Target, a DUF3168 domain-containing protein from Pseudomonadota: MSINREAIFIALFDLLKNIDGFVTAERRLRHWNDVPGIEQPYLCLAQGQQSVAQGSPATGVKPKWTLYADIYLYARTTGEQVPSSVLNPLVDAIEAALQPEFPEIEKCQTLNSLVTHCWIDGTIETDEGTLGDQAVAVIPISILVN

Starting binder, an antibody Fv numbered sequentially along each chain: VH: QVQLQESGPGLVKPSETLSLTCTVSGGSILGGFTTDGWIRQPPGKGLEWIGSIFFFGIVHYNPSLKSRVTISVDTSKNQFSLKMNSMTAADTAVYYCARSESDGEEEYSPSGYLYFQYWGQGTLVTVSS VL: QSALTQPPSVSGAPGQRVAISCTGSSADIGAGRNVHWYQQLPRTAPKLLIYGNSDRPSGVPDRFSGSQSGTSASLVITGLQPEDEADYFCQSDKGHHKYAVFGTGTKVTVL

Folding the sequences together gives this model.
């Protein structure tokens, strides 16, 4: 069975690009040196690896695909701001955008019924000091396809 | 074009800290989509990844070594460094610095495709009294 | 943590075909285009031979090929030549491409 990867990533990106608080949203990652402060807070949905758990032809169990992505977050800080205090509201906004519209009814973010579940999966990484006034977060995303 | 050169002591006493530096020429550290790291090889044995620093400043370490390893950068000298505490004879190895570059061929995934295109010549570190 | 498993050695006569297996868990292999291969000639640094399961960098002859199926990857050398006598390592990247794990290594001997 063929999956429509582009439709899935379009749907995910549409959720992310509508988040208040981001000036720029892209699907092609720019280096943080190339994103000026006037274009930040910056979000990029970068597509990652894909894995498949093969089904069983003997039992008719279909292959299950998992798609991976990372959300890159760039935000500039002033000399008095703690980098995490700038990043945390943006991370919270991304987590909120991934909630289903009606959480009492839907337990999973299905990207308008394109996937089984889309969620933050793993460790959110931040850099607070290496890049000067540039704060960065990387948010790992997993997508379990139907 | 990119060249990597390890420098540091060839002999370290047991329980002391190893400090190695890699000087990068023909490219900049953190200034492009790059991941720079350290890999070691005990004599006659296989390769072991130690850790890498990614272009956005975050460092990832081999979980088995993480408690005693620090990787850092000095962008003004275009160098990155390895410190490894509590050295033992088991840490005797050739230490390589290496660079992984993502140029966005099929897709831009700066954290994907961690494979090393550029390697230093390696430096032997012997742990002996 | 655990190294990927490779046979310790393989051998072949000039002109023959040899294959090197690389096996791991589903977290190590099968998570996309995440298996890479290196050739290490005696007393030299490793050299990237195959990346993304099957892609060859510029300058690597097409007699080297890579593939992946299930939790196993394979490097195949056809038309074996004396200069191919070296150690060969597979490597996976994992954890959203943030960690590298090397295989145990395979010595190729040309008879």
């Amino acid at each position: 069975m063929s999956i429509n990867r582009e439709a899935i990533f379009i749907a995910l990106f549409d959720l992310l690009k509508n988040i208040d608080g981001f000036v720029t949203a892209e699907r092609r990652l720019r280096h943080w040196n190339d994103v000026p402060g006037i274009e930040q807070p910056y979000l990029c949905l970068a597509q990652g690896q894909q894995s498949v758990a093969q089904g069983s032809p003997a039992t008719g169990v279909k292959p299950k695909w998992t798609l991976y992505a990372d959300i890159y977050l760039y935000a500039r800080t002033t000399g008095e701001q703690v980098p995490s205090s700038v990043l945390n509201p943006l991370v919270d906004a991304i987590e909120a955008a991934l909630q289903p519209e009606f959480p009492e009814i839907e337990k999973c973010q299905t990207l308008n019924s394109l996937v089984t579940h889309c969620w933050i999966d793993g460790t959110i990484e931040t850099d607070e000091g290496t890049l000067g006034d540039q704060a960065v977060a990387v948010i790992p995303i997993s997508i379990l396809v139907n | 074009q990119v060249q990597l050169q390890e420098s540091g002591p060839g002999l370290v006493k047991p329980s002391e800290t190893l400090s190695l530096t890699c000087t990068v020429s023909g490219g900049s550290i953190l200034g492009g989509f790059t991941t720079d790291g350290w890999i070691r090889q005990p004599p006659g044995k296989g390769l072991e990844w130690i850790g890498s620093i990614f272009f956005f400043g975050i460092v990832h370490y081999n979980p088995s070594l993480k408690s005693r390893v620090t990787i850092s950068v000095d962008t003004s000298k275009n160098q990155f460094s390895l410190k490894m505490n509590s050295m033992t004879a088991a840490d005797t190895a050739v230490y390589y610095c290496a660079r992984s570059e993502s140029d966005g061929e099929e897709e831009y995934s700066p954290s994907g495709y961690l494979y090393f295109q550029y390697w230093g010549q390696g430096t032997l570190v012997t742990v002996s009294s | 943590q655990s190294a990927l498993t490779q046979p310790p050695s393989v051998s072949g006569a000039p002109g023959q075909r040899v294959a090197i297996s690389c096996t791991g868990s589903s977290a190590d292999i099968g998570a996309g285009r995440n298996v890479h291969w290196y050739q290490q000639l005696p007393r030299t640094a490793p050299k990237l031979l195959i990346y993304g399961n099957s892609d060859r960098p510029s300058g690597v002859p097409d007699r080297f090929s890579g593939s992946q199926s299930g939790t196993s990857a394979s490097l195949v050398i056809t038309g074996l030549q004396p200069e191919d006598e070296a150690d060969y390592f597979c490597q996976s990247d994992k954890g959203h491409h943030k960690y590298a794990v090397f295989g145990t290594g395979t010595k190729v001997t040309v008879l």

The starting Fv met the target's Leu29–Trp32 stretch with heavy-chain Leu30, Gly32, Phe33, Phe55 and Tyr108. Heavy-chain Phe56 rested on the target's strand residues Tyr72 and Val138, while heavy-chain Ile58 and His60 lay against an acidic loop around its Glu125. Light-chain His96 and His97 hydrogen-bonded to the target's Asp70 and Gln49, respectively. All structures here were computed, and every binding outcome is a prediction drawn from them, not a measurement.

The first design paired heavy-chain Phe56Asn with light-chain Asp93Asn. The CDR-H2 phenylalanine had packed on the target's Tyr72 and Val138, and the CDR-L3 aspartate had grazed its Gln49. Carrying both, the binder was predicted to bind far worse than the starting Fv, which remained the incumbent, or best design so far. No reliable pose emerged. A small polar amide probably covers that hydrophobic patch poorly, though neither substitution was tested alone.

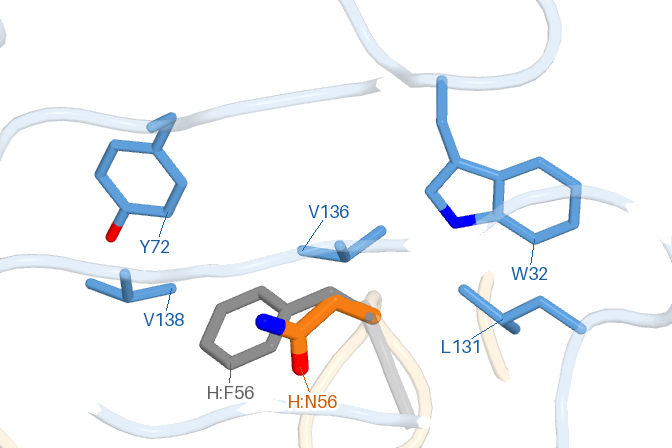
Heavy-chain Phe56Asn overlaid on the starting pose near the target's Tyr72 and Val138, with the old side chain gray, the new one orange and target residues blue. Only one of the repeated predictions is pictured each time, with dashes for its possible hydrogen bonds; the text goes by what most predictions agree on, which may be fewer bonds.

Next came heavy-chain Gly112Asp with light-chain Lys98Ser. The CDR-H3 glycine had made no steady contact, and the lysine had brushed the target's Thr123 and Glu125. When the pair was modeled, the complex was stabilized, and this became the incumbent. The serine made no lasting contact, but the aspartate packed on the target's Gly48 and Gln49 and hydrogen-bonded to the latter. Heavy-chain Ser109 also gained bonds to the target's Asp70 and Gln47 backbone. Anchoring CDR-H3 along this strand may have outweighed placing a negative charge near Asp70.

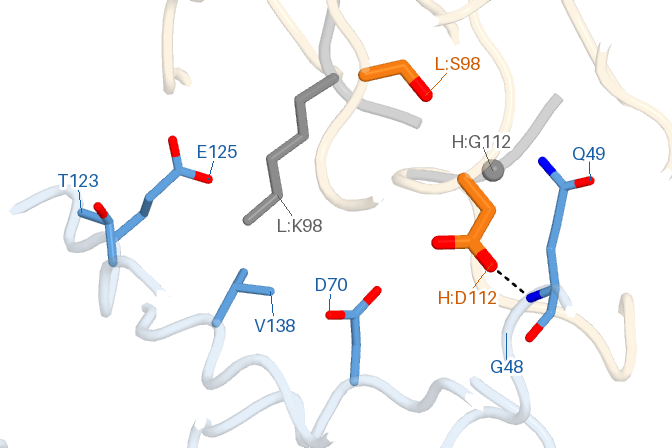
Heavy-chain Gly112Asp and light-chain Lys98Ser with the target's Gly48, Gln49, Asp70 and Glu125.

Heavy-chain Leu30Asp/Glu105Asp changed a CDR-H1 residue whose backbone bonded to the target's His31 and a CDR-H3 residue that skimmed its Arg28. The variant's predicted grip was far looser than before, and it was dropped. With no dependable pose, there were no contacts to explain why.

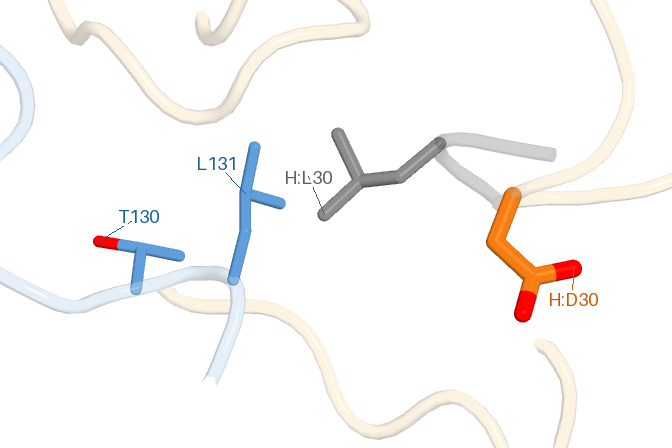
Heavy-chain Leu30Asp with the target's Thr130 and Leu131.

Heavy-chain Leu30Val/Phe55Arg changed the same leucine along with a CDR-H2 ring that packed on the target's His31, Trp32 and Tyr72. This binder was expected to bind much worse than the incumbent, which stayed. The model could not place it with confidence. Arginine may fit badly in that aromatic cluster, although the valine could share the blame.

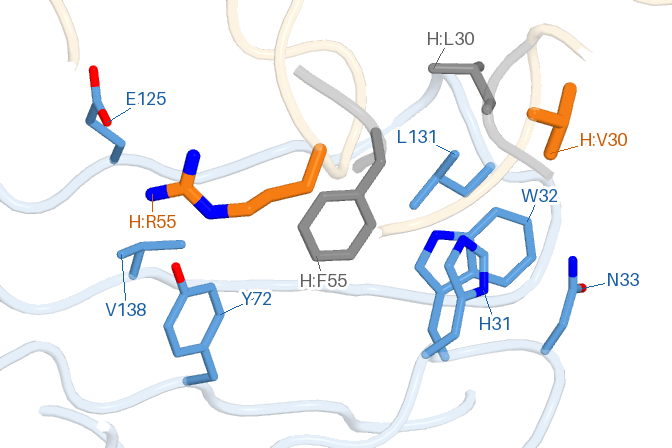
Heavy-chain Leu30Val/Phe55Arg overlaid on the incumbent's pose, with the target's His31, Trp32 and Tyr72.

In heavy-chain Phe33Ile/Ser111Leu, the outgoing CDR-H1 phenylalanine had packed on the target's Leu29, Arg30 and His31, and the CDR-H3 serine had hydrogen-bonded to its Tyr72. The modeled complex was stabilized, making this the new incumbent. Isoleucine kept the ring's partners, and leucine traded the serine's bonds for packing on the target's Val138. Heavy-chain Phe55 reached the target's Leu29 while losing a backbone bond to Trp32, and heavy-chain Glu105 settled against the target's Arg28 and Arg30. The added packing plausibly drove the gain.

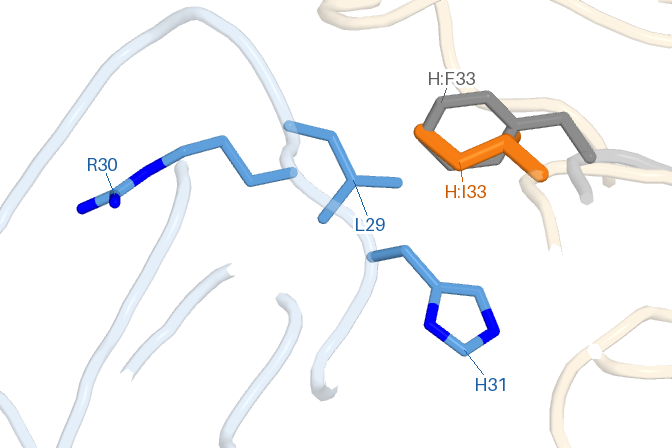
Heavy-chain Phe33Ile with the target's Leu29, Arg30 and His31.

Heavy-chain Gly104Glu was then combined with light-chain Ala31Gly. The CDR-H3 glycine had just reached the target's Leu29, and the CDR-L1 alanine had packed on its Trp65. The computed grip was about as tight as before, so the incumbent stood. Both new residues made only glancing contacts, suggesting that neither position bore much load.

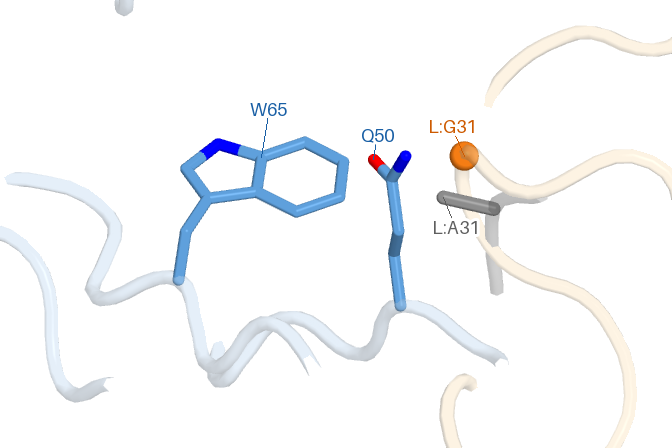
Light-chain Ala31Gly with the target's Gln50 and Trp65.

Heavy-chain Leu111Tyr and light-chain Ala31Trp enlarged residues that had rested on the target's Val138 and Trp65, respectively. Carrying them, the binder was predicted to bind worse and was set aside. The tyrosine still touched Val138 and bonded to the target's Tyr72 and Glu125, while the tryptophan packed on its Tyr68. However, heavy-chain Tyr113 lost its hold on the target's Gly48. The extra bulk may have disturbed the fit along that strand.

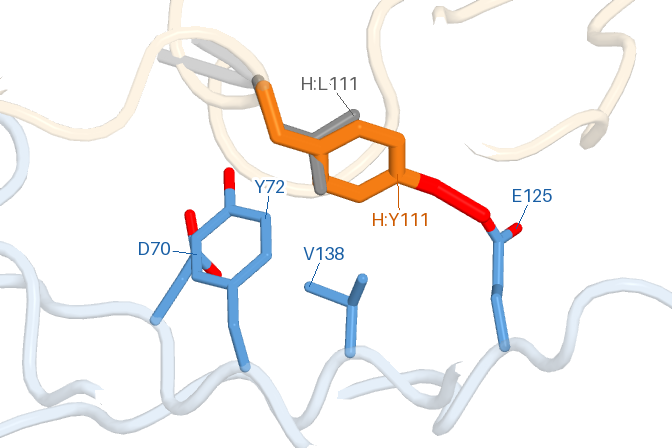
Heavy-chain Leu111Tyr with the target's Asp70, Tyr72, Glu125 and Val138.

Heavy-chain Gly31Leu/Phe55Tyr altered a CDR-H1 glycine lightly touching the target's His31 and Asn33, plus the ring nestled among its Leu29, His31, Trp32 and Tyr72. In modeling, the complex was severely destabilized, and the incumbent held. No trustworthy pose was found. There may have been too little room for the hydroxyl, or the loop may have needed glycine's flexibility.

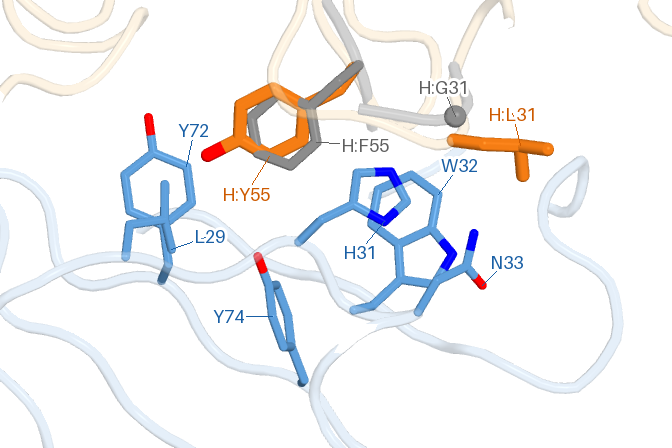
Heavy-chain Gly31Leu/Phe55Tyr overlaid on the incumbent's pose, with the target's Leu29, His31, Trp32 and Asn33.

Heavy-chain Ile58Lys/Glu106Gln replaced an isoleucine packed on the target's Glu125 and Thr126 and a CDR-H3 glutamate paired, backbone to backbone, with its Leu29. The predicted grip was neither tighter nor looser, and the design was not kept. Glutamine preserved the pairing, while lysine formed a salt bridge with the target's Glu128 and bonded to its Thr126 backbone. Losses elsewhere, including the bond from light-chain His96 to the target's Asp70, may have offset these gains.

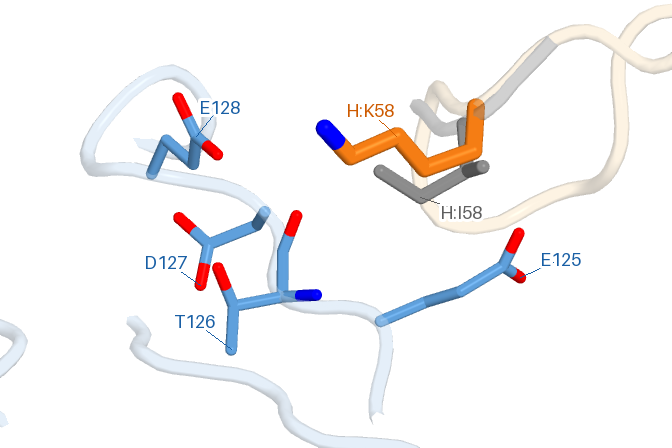
Heavy-chain Ile58Lys beside the target's loop from Glu125 to Glu128.

Heavy-chain Leu30His/Glu106Asp changed two residues whose backbones bonded to the target, at His31 and Leu29 respectively. The binder was expected to bind far worse than the incumbent and was discarded. Its pose shifted, both bonds disappeared, and heavy-chain Ile33 left the target's loop. Side chains can shape a loop even when the backbone makes the contact, which may explain the loss.

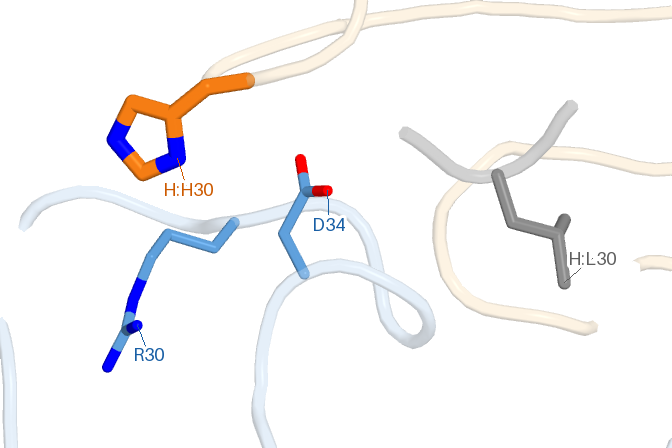
Heavy-chain Leu30His near the target's Arg30 and Asp34, with the earlier binder overlaid on the variant's pose.

Heavy-chain Val59Thr/Glu106Ser came with light-chain Asn34Phe. The CDR-H2 valine had no steady contact, the glutamate made the backbone bond to the target's Leu29, and the CDR-L1 asparagine grazed its Gln49. When these were modeled, the complex was stabilized, and all three were carried forward. Serine kept the bond, threonine brushed the target's Glu128, and phenylalanine had no steady partner. The benefit may have been indirect. Despite some losses elsewhere, heavy-chain Phe55 regained its bond to the target's Trp32, and heavy-chain Ile58 and framework Val73 packed on the target's Val138 and Thr130, respectively.

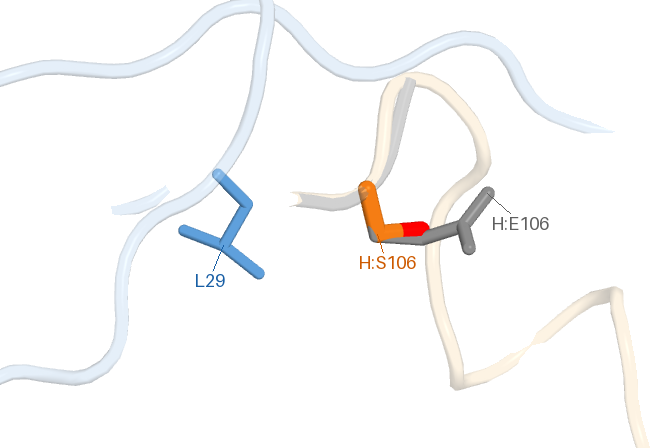
Heavy-chain Glu106Ser with the target's Leu29.

Heavy-chain Glu107Asp/Tyr108Gln changed CDR-H3 neighbors that met the target's Gln47, the first through a backbone bond and the second by packing. The computed grip was essentially unchanged, leaving the incumbent in place. Aspartate kept the bond, while glutamine only skimmed the strand. The backbone pairing seemed to matter more here than either side chain.

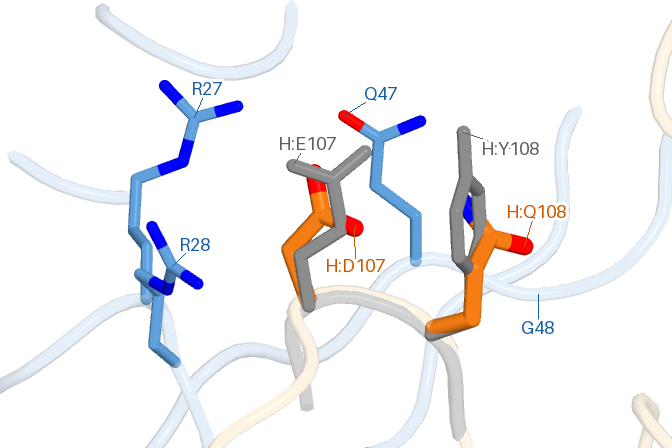
Heavy-chain Glu107Asp/Tyr108Gln with the target's Arg27, Arg28, Gln47 and Gly48.

Heavy-chain Leu30Asp was next paired with light-chain Arg33Ser. The leucine's backbone had bonded to the target's His31, and the CDR-L1 arginine had packed on and bonded to its Gln49. Predicted binding was far worse, and the incumbent stayed. The aspartate's backbone bonded to the target's Asn33 instead, serine scarcely reached Gln49, and light-chain His97 lost a bond to the target's Asp70. Weakening both sides of the site probably cost more than a new salt bridge from heavy-chain Glu105 to the target's Arg28 could repay.

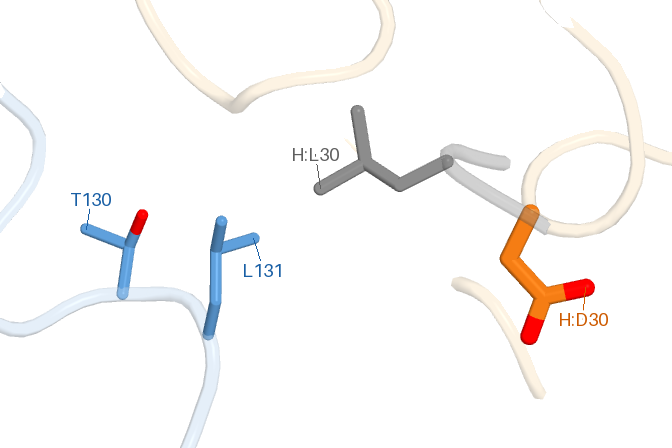
Heavy-chain Leu30Asp shown with target residues Thr130 and Leu131.

Heavy-chain Ile58Asp/Asp112Gly removed an isoleucine packed on the target's Glu125, Thr126 and Val138 and the aspartate holding its Gly48 and Gln49. The modeled complex was greatly destabilized, and the design was dropped. It had no reliable pose. The acidic loop that had accommodated lysine may have repelled aspartate, while glycine gave up a likely anchor.

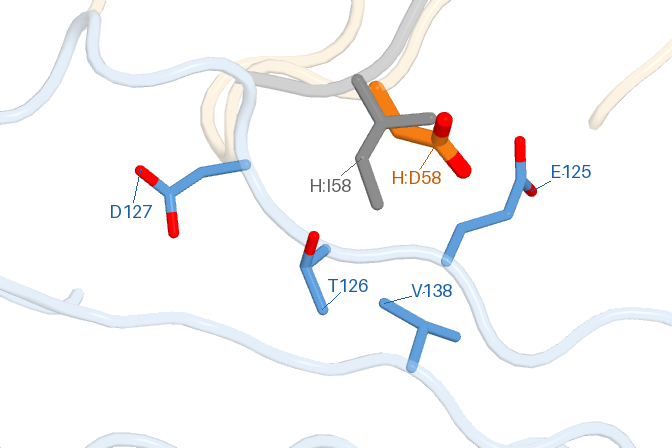
Heavy-chain Ile58Asp overlaid on the incumbent's pose, with the target's Glu125, Thr126, Asp127 and Val138.

Heavy-chain Phe55Tyr/Glu105Asp altered the ring lying against the target's Leu29, His31 and Trp32 and the glutamate packed on its Arg28 and Arg30. The predicted grip was far looser, so the incumbent remained. The pose moved, leaving tyrosine grazing the target's His117 and aspartate without steady contact. Either an added hydroxyl or a shortened acidic side chain could have upset the fit.

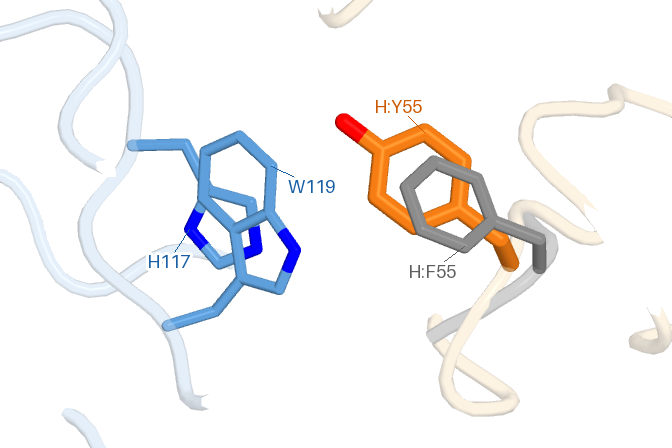
Heavy-chain Phe55Tyr near the target's His117 and Trp119, with the earlier binder overlaid on the variant's pose.

The best design overall carried heavy-chain Phe33Ile/Val59Thr/Glu106Ser/Ser111Leu/Gly112Asp and light-chain Asn34Phe/Lys98Ser. It had a confidently modeled interface and was predicted to bind far better than the starting Fv.

Its sequence was: VH: QVQLQESGPGLVKPSETLSLTCTVSGGSILGGITTDGWIRQPPGKGLEWIGSIFFFGITHYNPSLKSRVTISVDTSKNQFSLKMNSMTAADTAVYYCARSESDGESEYSPLDYLYFQYWGQGTLVTVSS VL: QSALTQPPSVSGAPGQRVAISCTGSSADIGAGRFVHWYQQLPRTAPKLLIYGNSDRPSGVPDRFSGSQSGTSASLVITGLQPEDEADYFCQSDKGHHSYAVFGTGTKVTVL

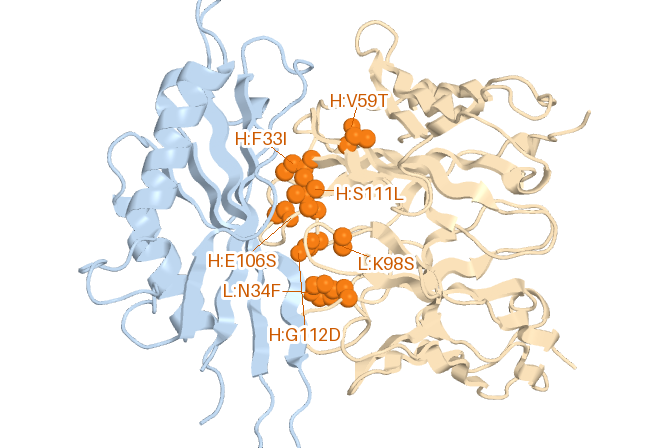
The final complex, with the target pale blue, the binder pale orange and side chains that differ from the start as orange spheres.

Because substitutions always came in groups, the lessons for single positions are inferences. The predictions favored a hydrophobic center, with heavy-chain Phe55 against the target's Leu29, His31 and Trp32, and heavy-chain Phe56 on its Tyr72, Val136 and Val138. Aliphatic side chains suited heavy-chain positions 33, 58 and 111, although Leu111 no longer packed on the target's Val138 in the final model.

Around that center, they favored hydrogen bonds. Heavy-chain positions 106 and 107 paired with the target's Leu29 and Gln47 through the backbone and tolerated some side-chain variation. Heavy-chain Asp112 and light-chain Arg33 held the target's Gln49, while heavy-chain Ser109 and light-chain His96 and His97 bonded to its Asp70.

The predictions argued against replacing heavy-chain Leu30, Phe55 or Phe56, shortening heavy-chain Glu105, or putting an acid at heavy-chain position 58 beside the target's acidic loop. They also disfavored adding large aromatics at heavy-chain position 111 and light-chain position 31 together.